# Sequence changes in a nanobody directed at a BrnT family toxin

The target was a BrnT family toxin, from a bacterial toxin–antitoxin system. The site comprised a helix near its N terminus, the loop and short helix that follow, and nearby strand residues. All structures and binding outcomes described here were computed, and none was measured in an assay.

Target sequence, possibly a single domain: MNDYEWDESKRLSNVAKHRIDFAAVNEFEWETAHAEESDRYGEIRYAATGYIGSRLHRVIYTIRGDRKRIISIRKASPREMREYAQA

Starting nanobody (VHH) sequence: QVQLVESGGGLVQAGGSLRLSCAASGSISSIFAMGWYRQAPGKQRELVAVIASTGRTGYADSVEGRSTISSDNAKNTVYLQLSSLKPEDTAVYYCNANLLTGYYIEEEDQYWGQGTQVTVSS

Predicted starting complex, target first:
């Protein structure tokens, strides 16, 4: 149901840095995710913590029309996992 | 099995340039991407640049504009051109190759070279 887009150079860098392909976002559980937003010089960015499989991940994205533009995906930090568990 | 051999490291003056080379051999047809990482004393290994088998490239923010990654597919060799070198670029530079068989790159799907020292003097 979610339409995604991304910069292929950022996808490649994410694989190199975090060892995760952006395609993993197709398995991200948005229904139980906890998202927060920030304004970056007139661009709103979102950071969602949620499950891919049995592991919490942190997805950074923006909204472009009806699509989520993926900026990065990594495993959630200990702090992010604690925040997720408390909500 | 993939073997990676780096070359081109050495001592260079600040402001100078170096070209690192990484020759790949073995079962190289399945390589998704090759890249360069560096590790300075007391720091974690970090990405410098990466090139996909399609030719698409990516760069760490710290080196964008000062580095160029390229490939020579006929020689199965990837190059990293470093320019405007600074003392903080001093590190061991490692070549990496990886296969993307799922959403994650597992340890068994990565290959590393032995590293080549780059030292930038002021």
């Amino acid at each position: 149901m979610n339409d995604y887009e991304w910069d292929e150079s950022k996808r490649l860098s994410n694989v190199a840095k975090h060892r995760i392909d952006f395609a993993a976002v197709n398995e991200f559980e948005w229904e139980t995710a906890h998202a927060e937003e920030s304004d970056r010089y007139g661009e709103i960015r979102y950071a969602a913590t949620g499950y891919i499989g049995s592991r919490l991940h942190r997805v950074i994205y923006t909204i472009r029309g009806d699509r989520k533009r993926i900026i990065s995906i990594r495993k959630a930090s200990p702090r992010e996992m604690r925040e997720y568990a408390q909500a | 099995q993939v073997q990676l051999v780096e070359s081109g490291g050495g001592l260079v003056q600040a402001g100078g340039s170096l070209r690192l080379s990484c020759a790949a051999s073995g079962s190289i047809s399945s390589i998704f991407a090759m890249g360069w990482y560096r590790q300075a004393p007391g720091k974690q290994r970090e990405l410098v640049a990466v090139i996909a088998s399609t030719g698409r490239t990516g760069y760490a923010d710290s080196v964008e504009g000062r580095s160029t990654i390229s490939s020579d597919n006929a020689k199965n060799t990837v190059y990293l051109q470093l320019s405007s070198l600074k003392p903080e670029d001093t590190a061991v530079y490692y070549c990496n190759a990886n296969l993307l068989t799922g959403y994650y790159i597992e340890e068994e799907d990565q290959y590393w070279g032995q590293g080549t020292q780059v030292t930038v003097s002021s």

Residues are numbered sequentially along each chain, without an antibody numbering scheme. All changes were made in the nanobody, and each round was compared with the parent sequence, meaning the best design up to that point.

Round 1. Y104T, in CDR3, made predicted binding much weaker. The tyrosine had rested against target I20 and hydrogen-bonded to target H57, whereas the variant could not be placed reliably. Threonine was probably too short to serve both roles. The change was dropped.

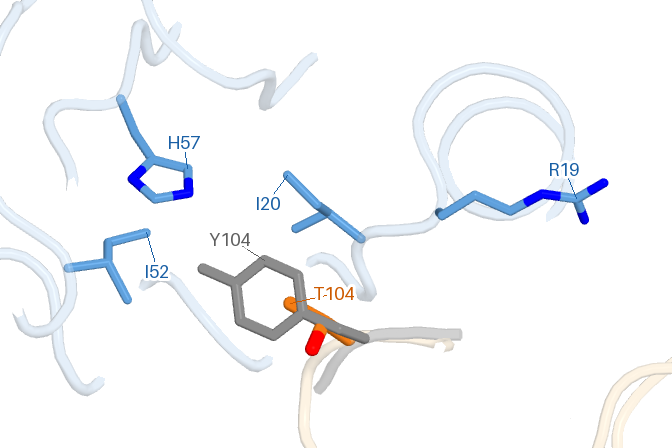
Y104T with target R19, I20, I52 and H57, showing the old side chain in gray, the new one in orange and target residues in blue. Here and below, any dashes link polar atoms that lie close in one sampled model; the text follows the consensus of the predictions, so the two can differ.

Round 2. The CDR3 pair Y103R+I105Q also weakened predicted binding greatly and was discarded. Y103 had covered target A23, A24 and E27, and I105 had lain against target V15 and R19. Their backbones had hydrogen-bonded to those of target D21 and R19, respectively. No dependable pose remained, possibly because polar side chains suited these packing roles poorly.

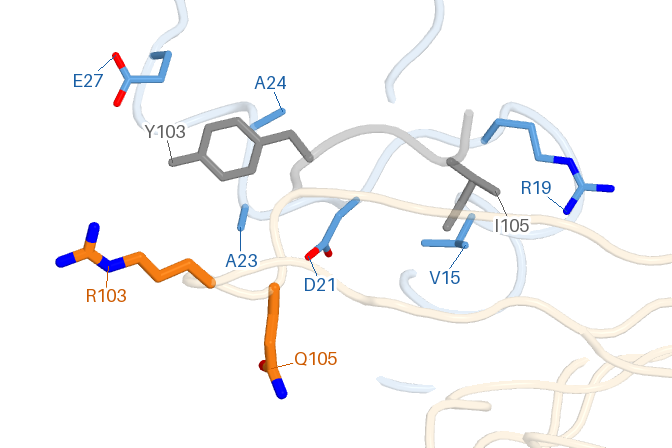
Y103R+I105Q superimposed on the parent pose, with target V15, R19, D21, A23, A24 and E27.

Round 3. With V50I+I105Q, predicted binding was much weaker, and the parent sequence stood. V50 in CDR2 had contacted target L12 and A16, but the variant's placement was uncertain. I105Q was shared with round 2, casting suspicion on glutamine beside the nonpolar target V15, although neither round isolated it.

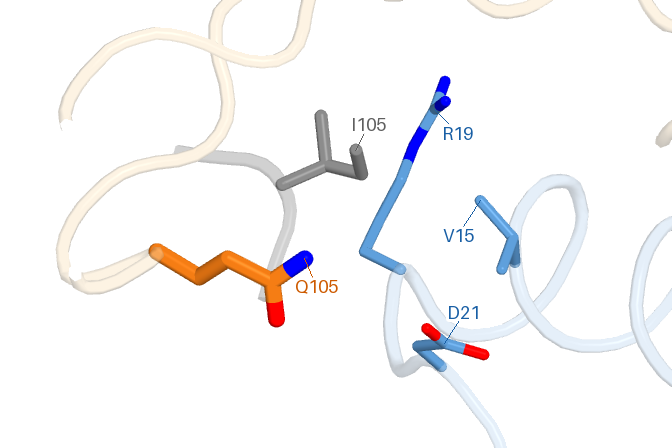
I105Q superimposed on the parent pose, with target V15, R19 and D21.

Round 4. N96A+N98M, in CDR3, strengthened predicted binding and was carried forward. Both asparagines had grazed target R19, and N98 also target V15. A96 made no steady contact, M98 lightly touched target A16, and nanobody Y37 and Q110 lost hydrogen bonds to target R19. These contacts did not explain the gain.

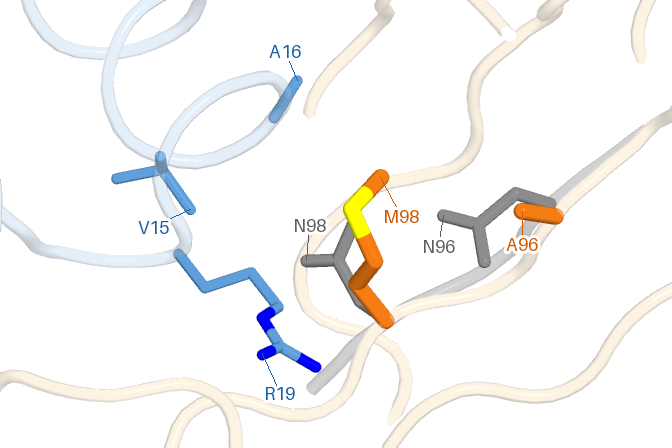
N96A+N98M with target V15, A16 and R19.

Round 5. G58I+Y103F gave much weaker predicted binding and was rejected. In CDR2, I58 pressed against target S9, L12 and S13, which glycine had only skimmed. Nanobody T57 lost its backbone hydrogen bond to target S9, while nanobody R56 gained a hydrogen bond to that serine. F103 kept the tyrosine's contacts. Either crowding at the helix or loss of the hydroxyl could have been responsible.

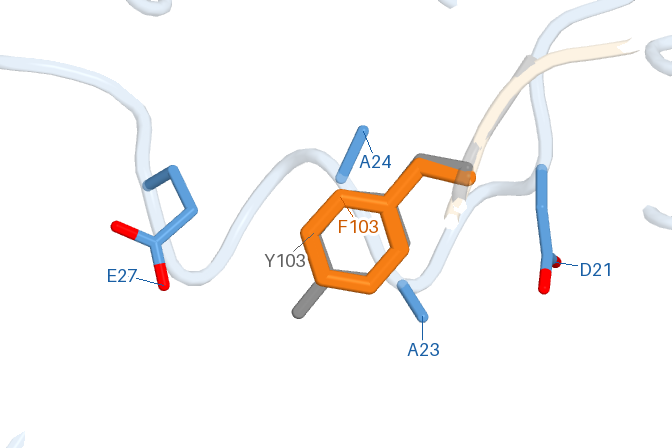
Y103F with target D21, A23, A24 and E27.

Round 6. I105V alone made predicted binding much stronger and entered the parent sequence. Valine kept the backbone hydrogen bond and packing with target R19 but gave up the contact with target V15. Being one carbon smaller, yet still nonpolar and β-branched, it may have let CDR3 settle more comfortably against the target loop.

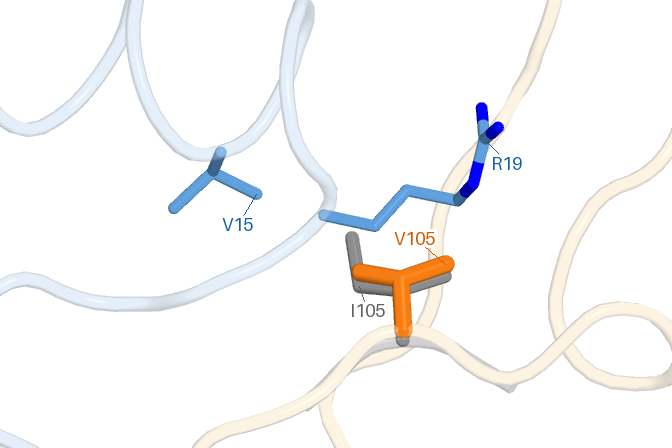
I105V with target V15 and R19.

Round 7. Predicted binding was stronger with A33L+R56S, and both changes were kept. In CDR1, alanine had scarcely reached target L12, whereas leucine packed against target V15. In CDR2, serine only brushed target E8 and L12, where arginine had rested. Nanobody M98 shifted from target A16 to R19, nanobody Y37 gained packing on target A16, and nanobody T57 lost its bond to target S9. Added nonpolar contact plausibly helped, but the changes were not separated.

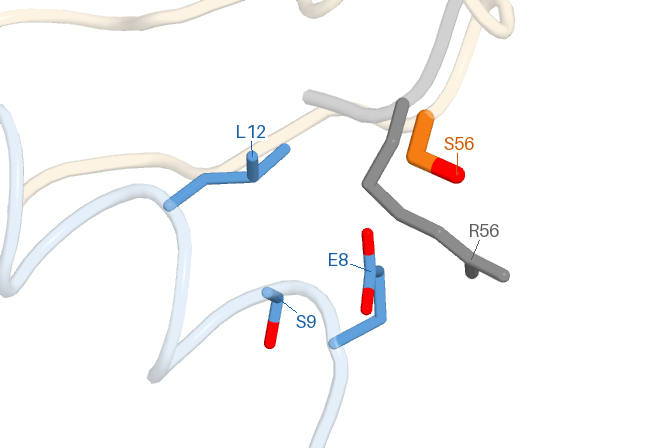
R56S with target E8, S9 and L12.

Round 8. G58Q+Q110D left predicted binding much weaker and was set aside. Q58 lay against target S13, and D110 in CDR3 replaced glutamine's hydrogen bond and packing at target R19 with a salt bridge. Nanobody framework residues Y37 and L47 lost packing on target A16, and L47 also on target S13. The new charge pair apparently could not offset this loosening along the helix.

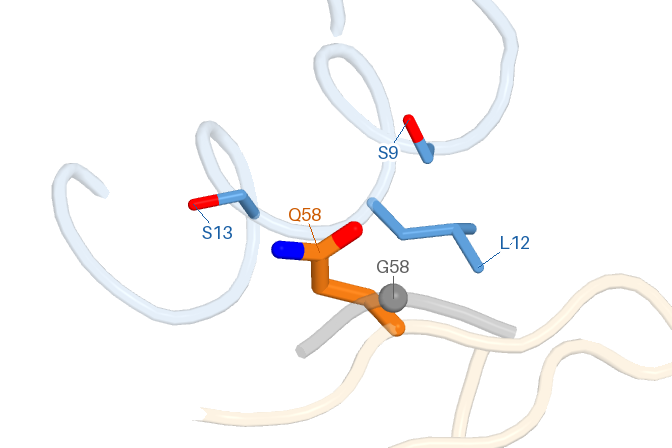
G58Q with target S9, L12 and S13.

Round 9. A52V+Y103I weakened predicted binding and was not kept. V52 in CDR2 met target L12 as alanine had. I103 preserved the backbone bond to target D21 and contact with target A24 but lost target A23 and E27, while nanobody F32 lost target R11. An aromatic ring probably spanned the short helix better than isoleucine.

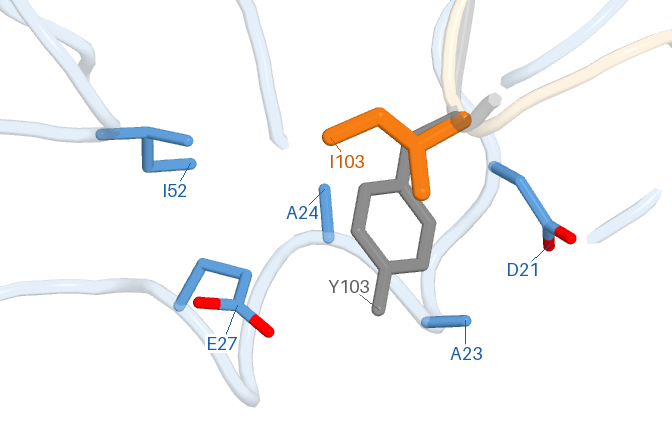
Y103I with target D21, A23, A24, E27 and I52.

Round 10. After T57Q+G58T, predicted binding was essentially unchanged, so the parent sequence stayed. Position 57 remained marginal to target S9 and L12, while T58 packed against target S9, L12 and S13. Nanobody L33 gained target L12 and A16, but nanobody F32 and L47 lost target L12 and S13, respectively. The gains and losses may have cancelled.

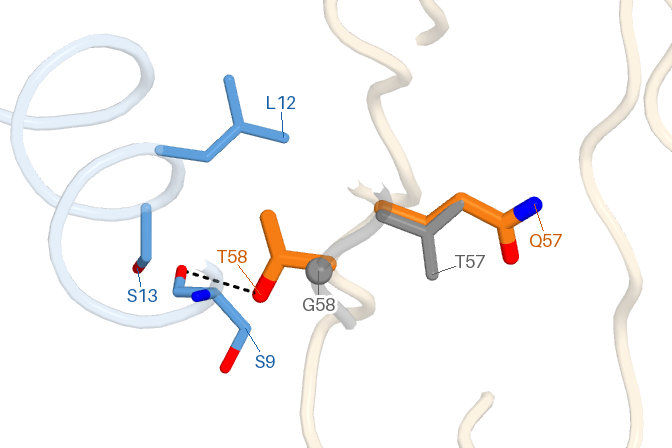
T57Q+G58T with target S9, L12 and S13.

Round 11. S56A+Y104Q produced weaker predicted binding and was dropped. Alanine, like serine, hardly touched target E8 and L12. Q104 traded the tyrosine's packing on target I20 and hydrogen bond to target H57 for glancing contacts with target R19, I20, H57 and K75. Losing the rigid ring and its hydroxyl was the likelier cause.

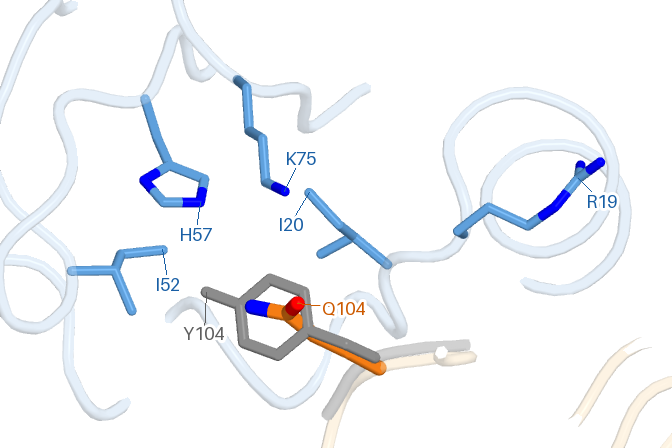
Y104Q with target R19, I20, I52, H57 and K75.

Round 12. T57W+G58T made no appreciable difference to predicted binding and was not adopted. Even tryptophan only grazed target S9 and L12, suggesting that side chain 57 faced away from the interface. T58 again met target S9, L12 and S13, while nanobody L47 lost target S13 and nanobody V50 lost target L12.

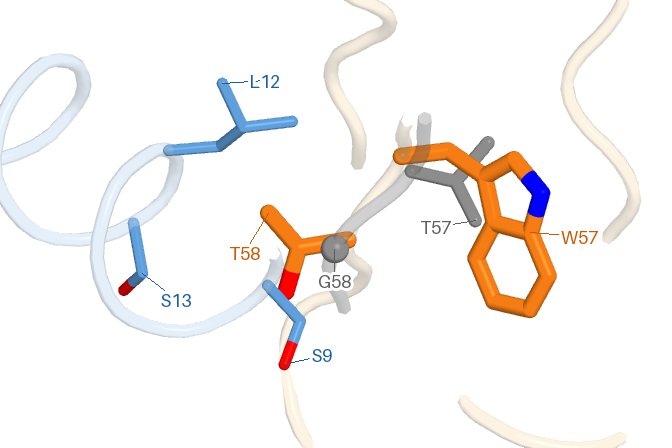
T57W+G58T with target S9, L12 and S13.

Round 13. V50Q+Y104A made predicted binding much weaker and was discarded. No reliable pose emerged. Glutamine put a polar amide where valine had met the nonpolar target L12 and A16, and alanine removed the side chain that had engaged target I20 and H57. Either could have destabilized the complex.

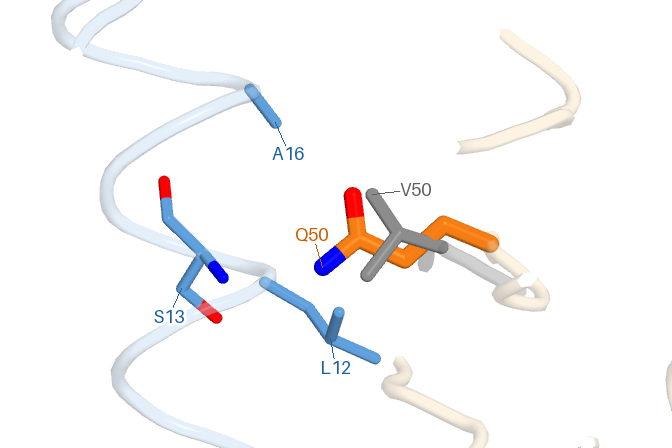
V50Q with target L12, S13 and A16.

Round 14. G58T by itself left predicted binding about the same, and glycine was retained. Threonine turned faint contacts into packing on target S9, L12 and S13, with the same shifts at nanobody F32, L33 and L47 as in round 10. It seemed to redistribute contact along the helix without net benefit.

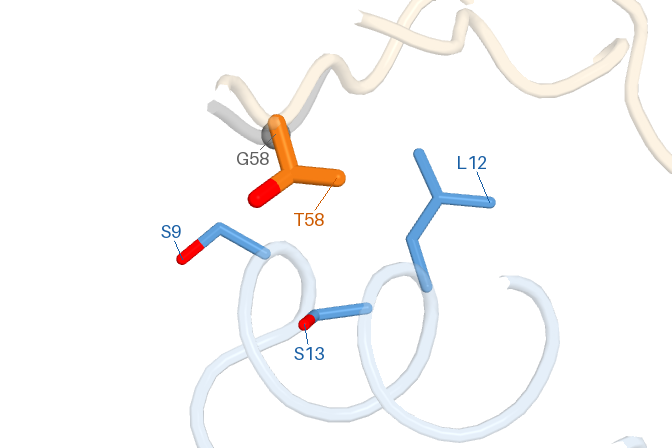
G58T with target S9, L12 and S13.

Round 15. The CDR1 pair F32W+L33F weakened predicted binding and was rejected. W32 kept target L12 and V15 but lost target R11, while F33 added target A16 to the existing contact with target V15. The larger rings may have fitted the helix less well, though their separate effects were unknown.

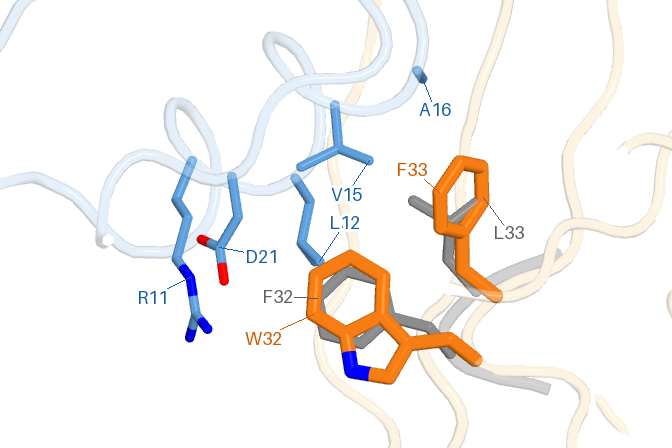
F32W+L33F with target R11, L12, V15, A16 and D21.

Round 16. With A52I+S56D, predicted binding held roughly level, and the parent sequence was kept. I52 still rested on target L12, while D56 grazed that residue and no longer touched the like-charged target E8. Nanobody L33 gained target A16 as nanobody F32 lost target R11. Tolerance of isoleucine here suggested that Y103I had been the costlier change in round 9.

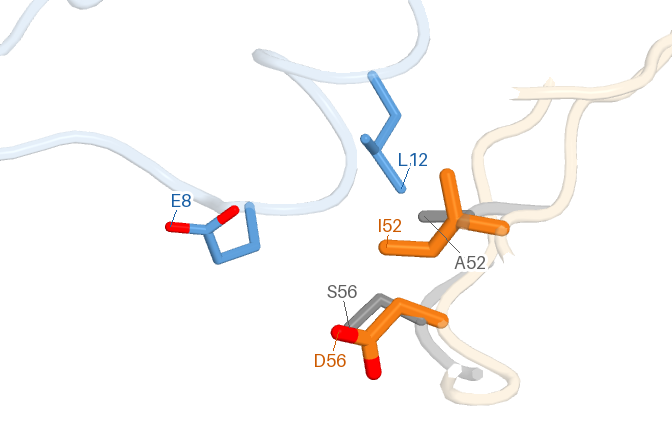
A52I+S56D with target E8 and L12.

Round 17. M98W+Y104T gave weaker predicted binding and was not carried forward. W98 lay on target V15 and A16 instead of R19, and T104 only skimmed target R19 and I20, with no bond to target H57. Nanobody L33 gained packing on the helix as nanobody Y37 lost it. At target R19, nanobody V105 gained a backbone hydrogen bond and nanobody Q110 lost its hydrogen bond. Given round 1, the missing tyrosine probably contributed to the decline.

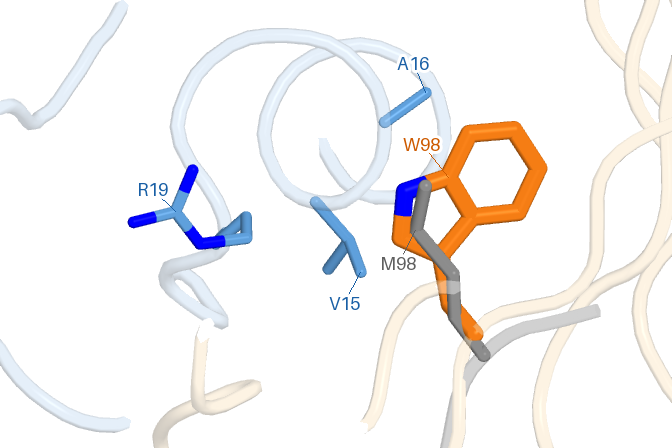
M98W with target V15, A16 and R19.

The best design was the parent sequence established in round 7, carrying A33L+R56S+N96A+N98M+I105V. Its predicted binding was much stronger than that of the starting nanobody, and its interface was modelled with confidence.

Final sequence: QVQLVESGGGLVQAGGSLRLSCAASGSISSIFLMGWYRQAPGKQRELVAVIASTGSTGYADSVEGRSTISSDNAKNTVYLQLSSLKPEDTAVYYCAAMLLTGYYVEEEDQYWGQGTQVTVSS

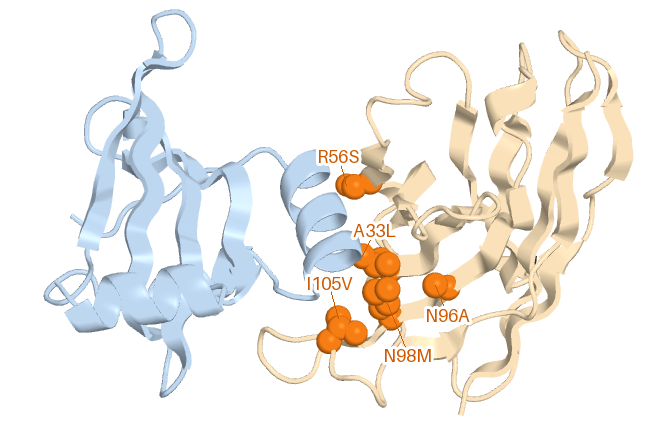
The final complex, with the target in pale blue, the nanobody in pale orange and side chains that differ from the start as orange spheres.

The predictions favored a CDR3 whose backbone paired with target D21 and R19 through nanobody positions 103 and 105. Tyrosine was preferred at 103, across target A23, A24 and E27, and at 104, where it reached target I20 and H57. Compact, nonpolar valine at 105 was the only gain traced to a single change. Nanobody M98, L100 and Q110 completed the contacts with the loop. Along the helix, target L12, V15 and A16 were best matched by the largely nonpolar nanobody surface of F32, L33, Y37, L47, V50 and A52.

The predictions argued against replacing nanobody Y104 with a smaller side chain. Paired changes also cautioned, less conclusively, against replacing Y103, glutamine at 50 or 105, aspartate at 110, larger rings at 32 and 33, and isoleucine or glutamine at 58. Nanobody positions 52, 56 and 57 appeared more permissive, and added contacts did not by themselves ensure stronger predicted binding.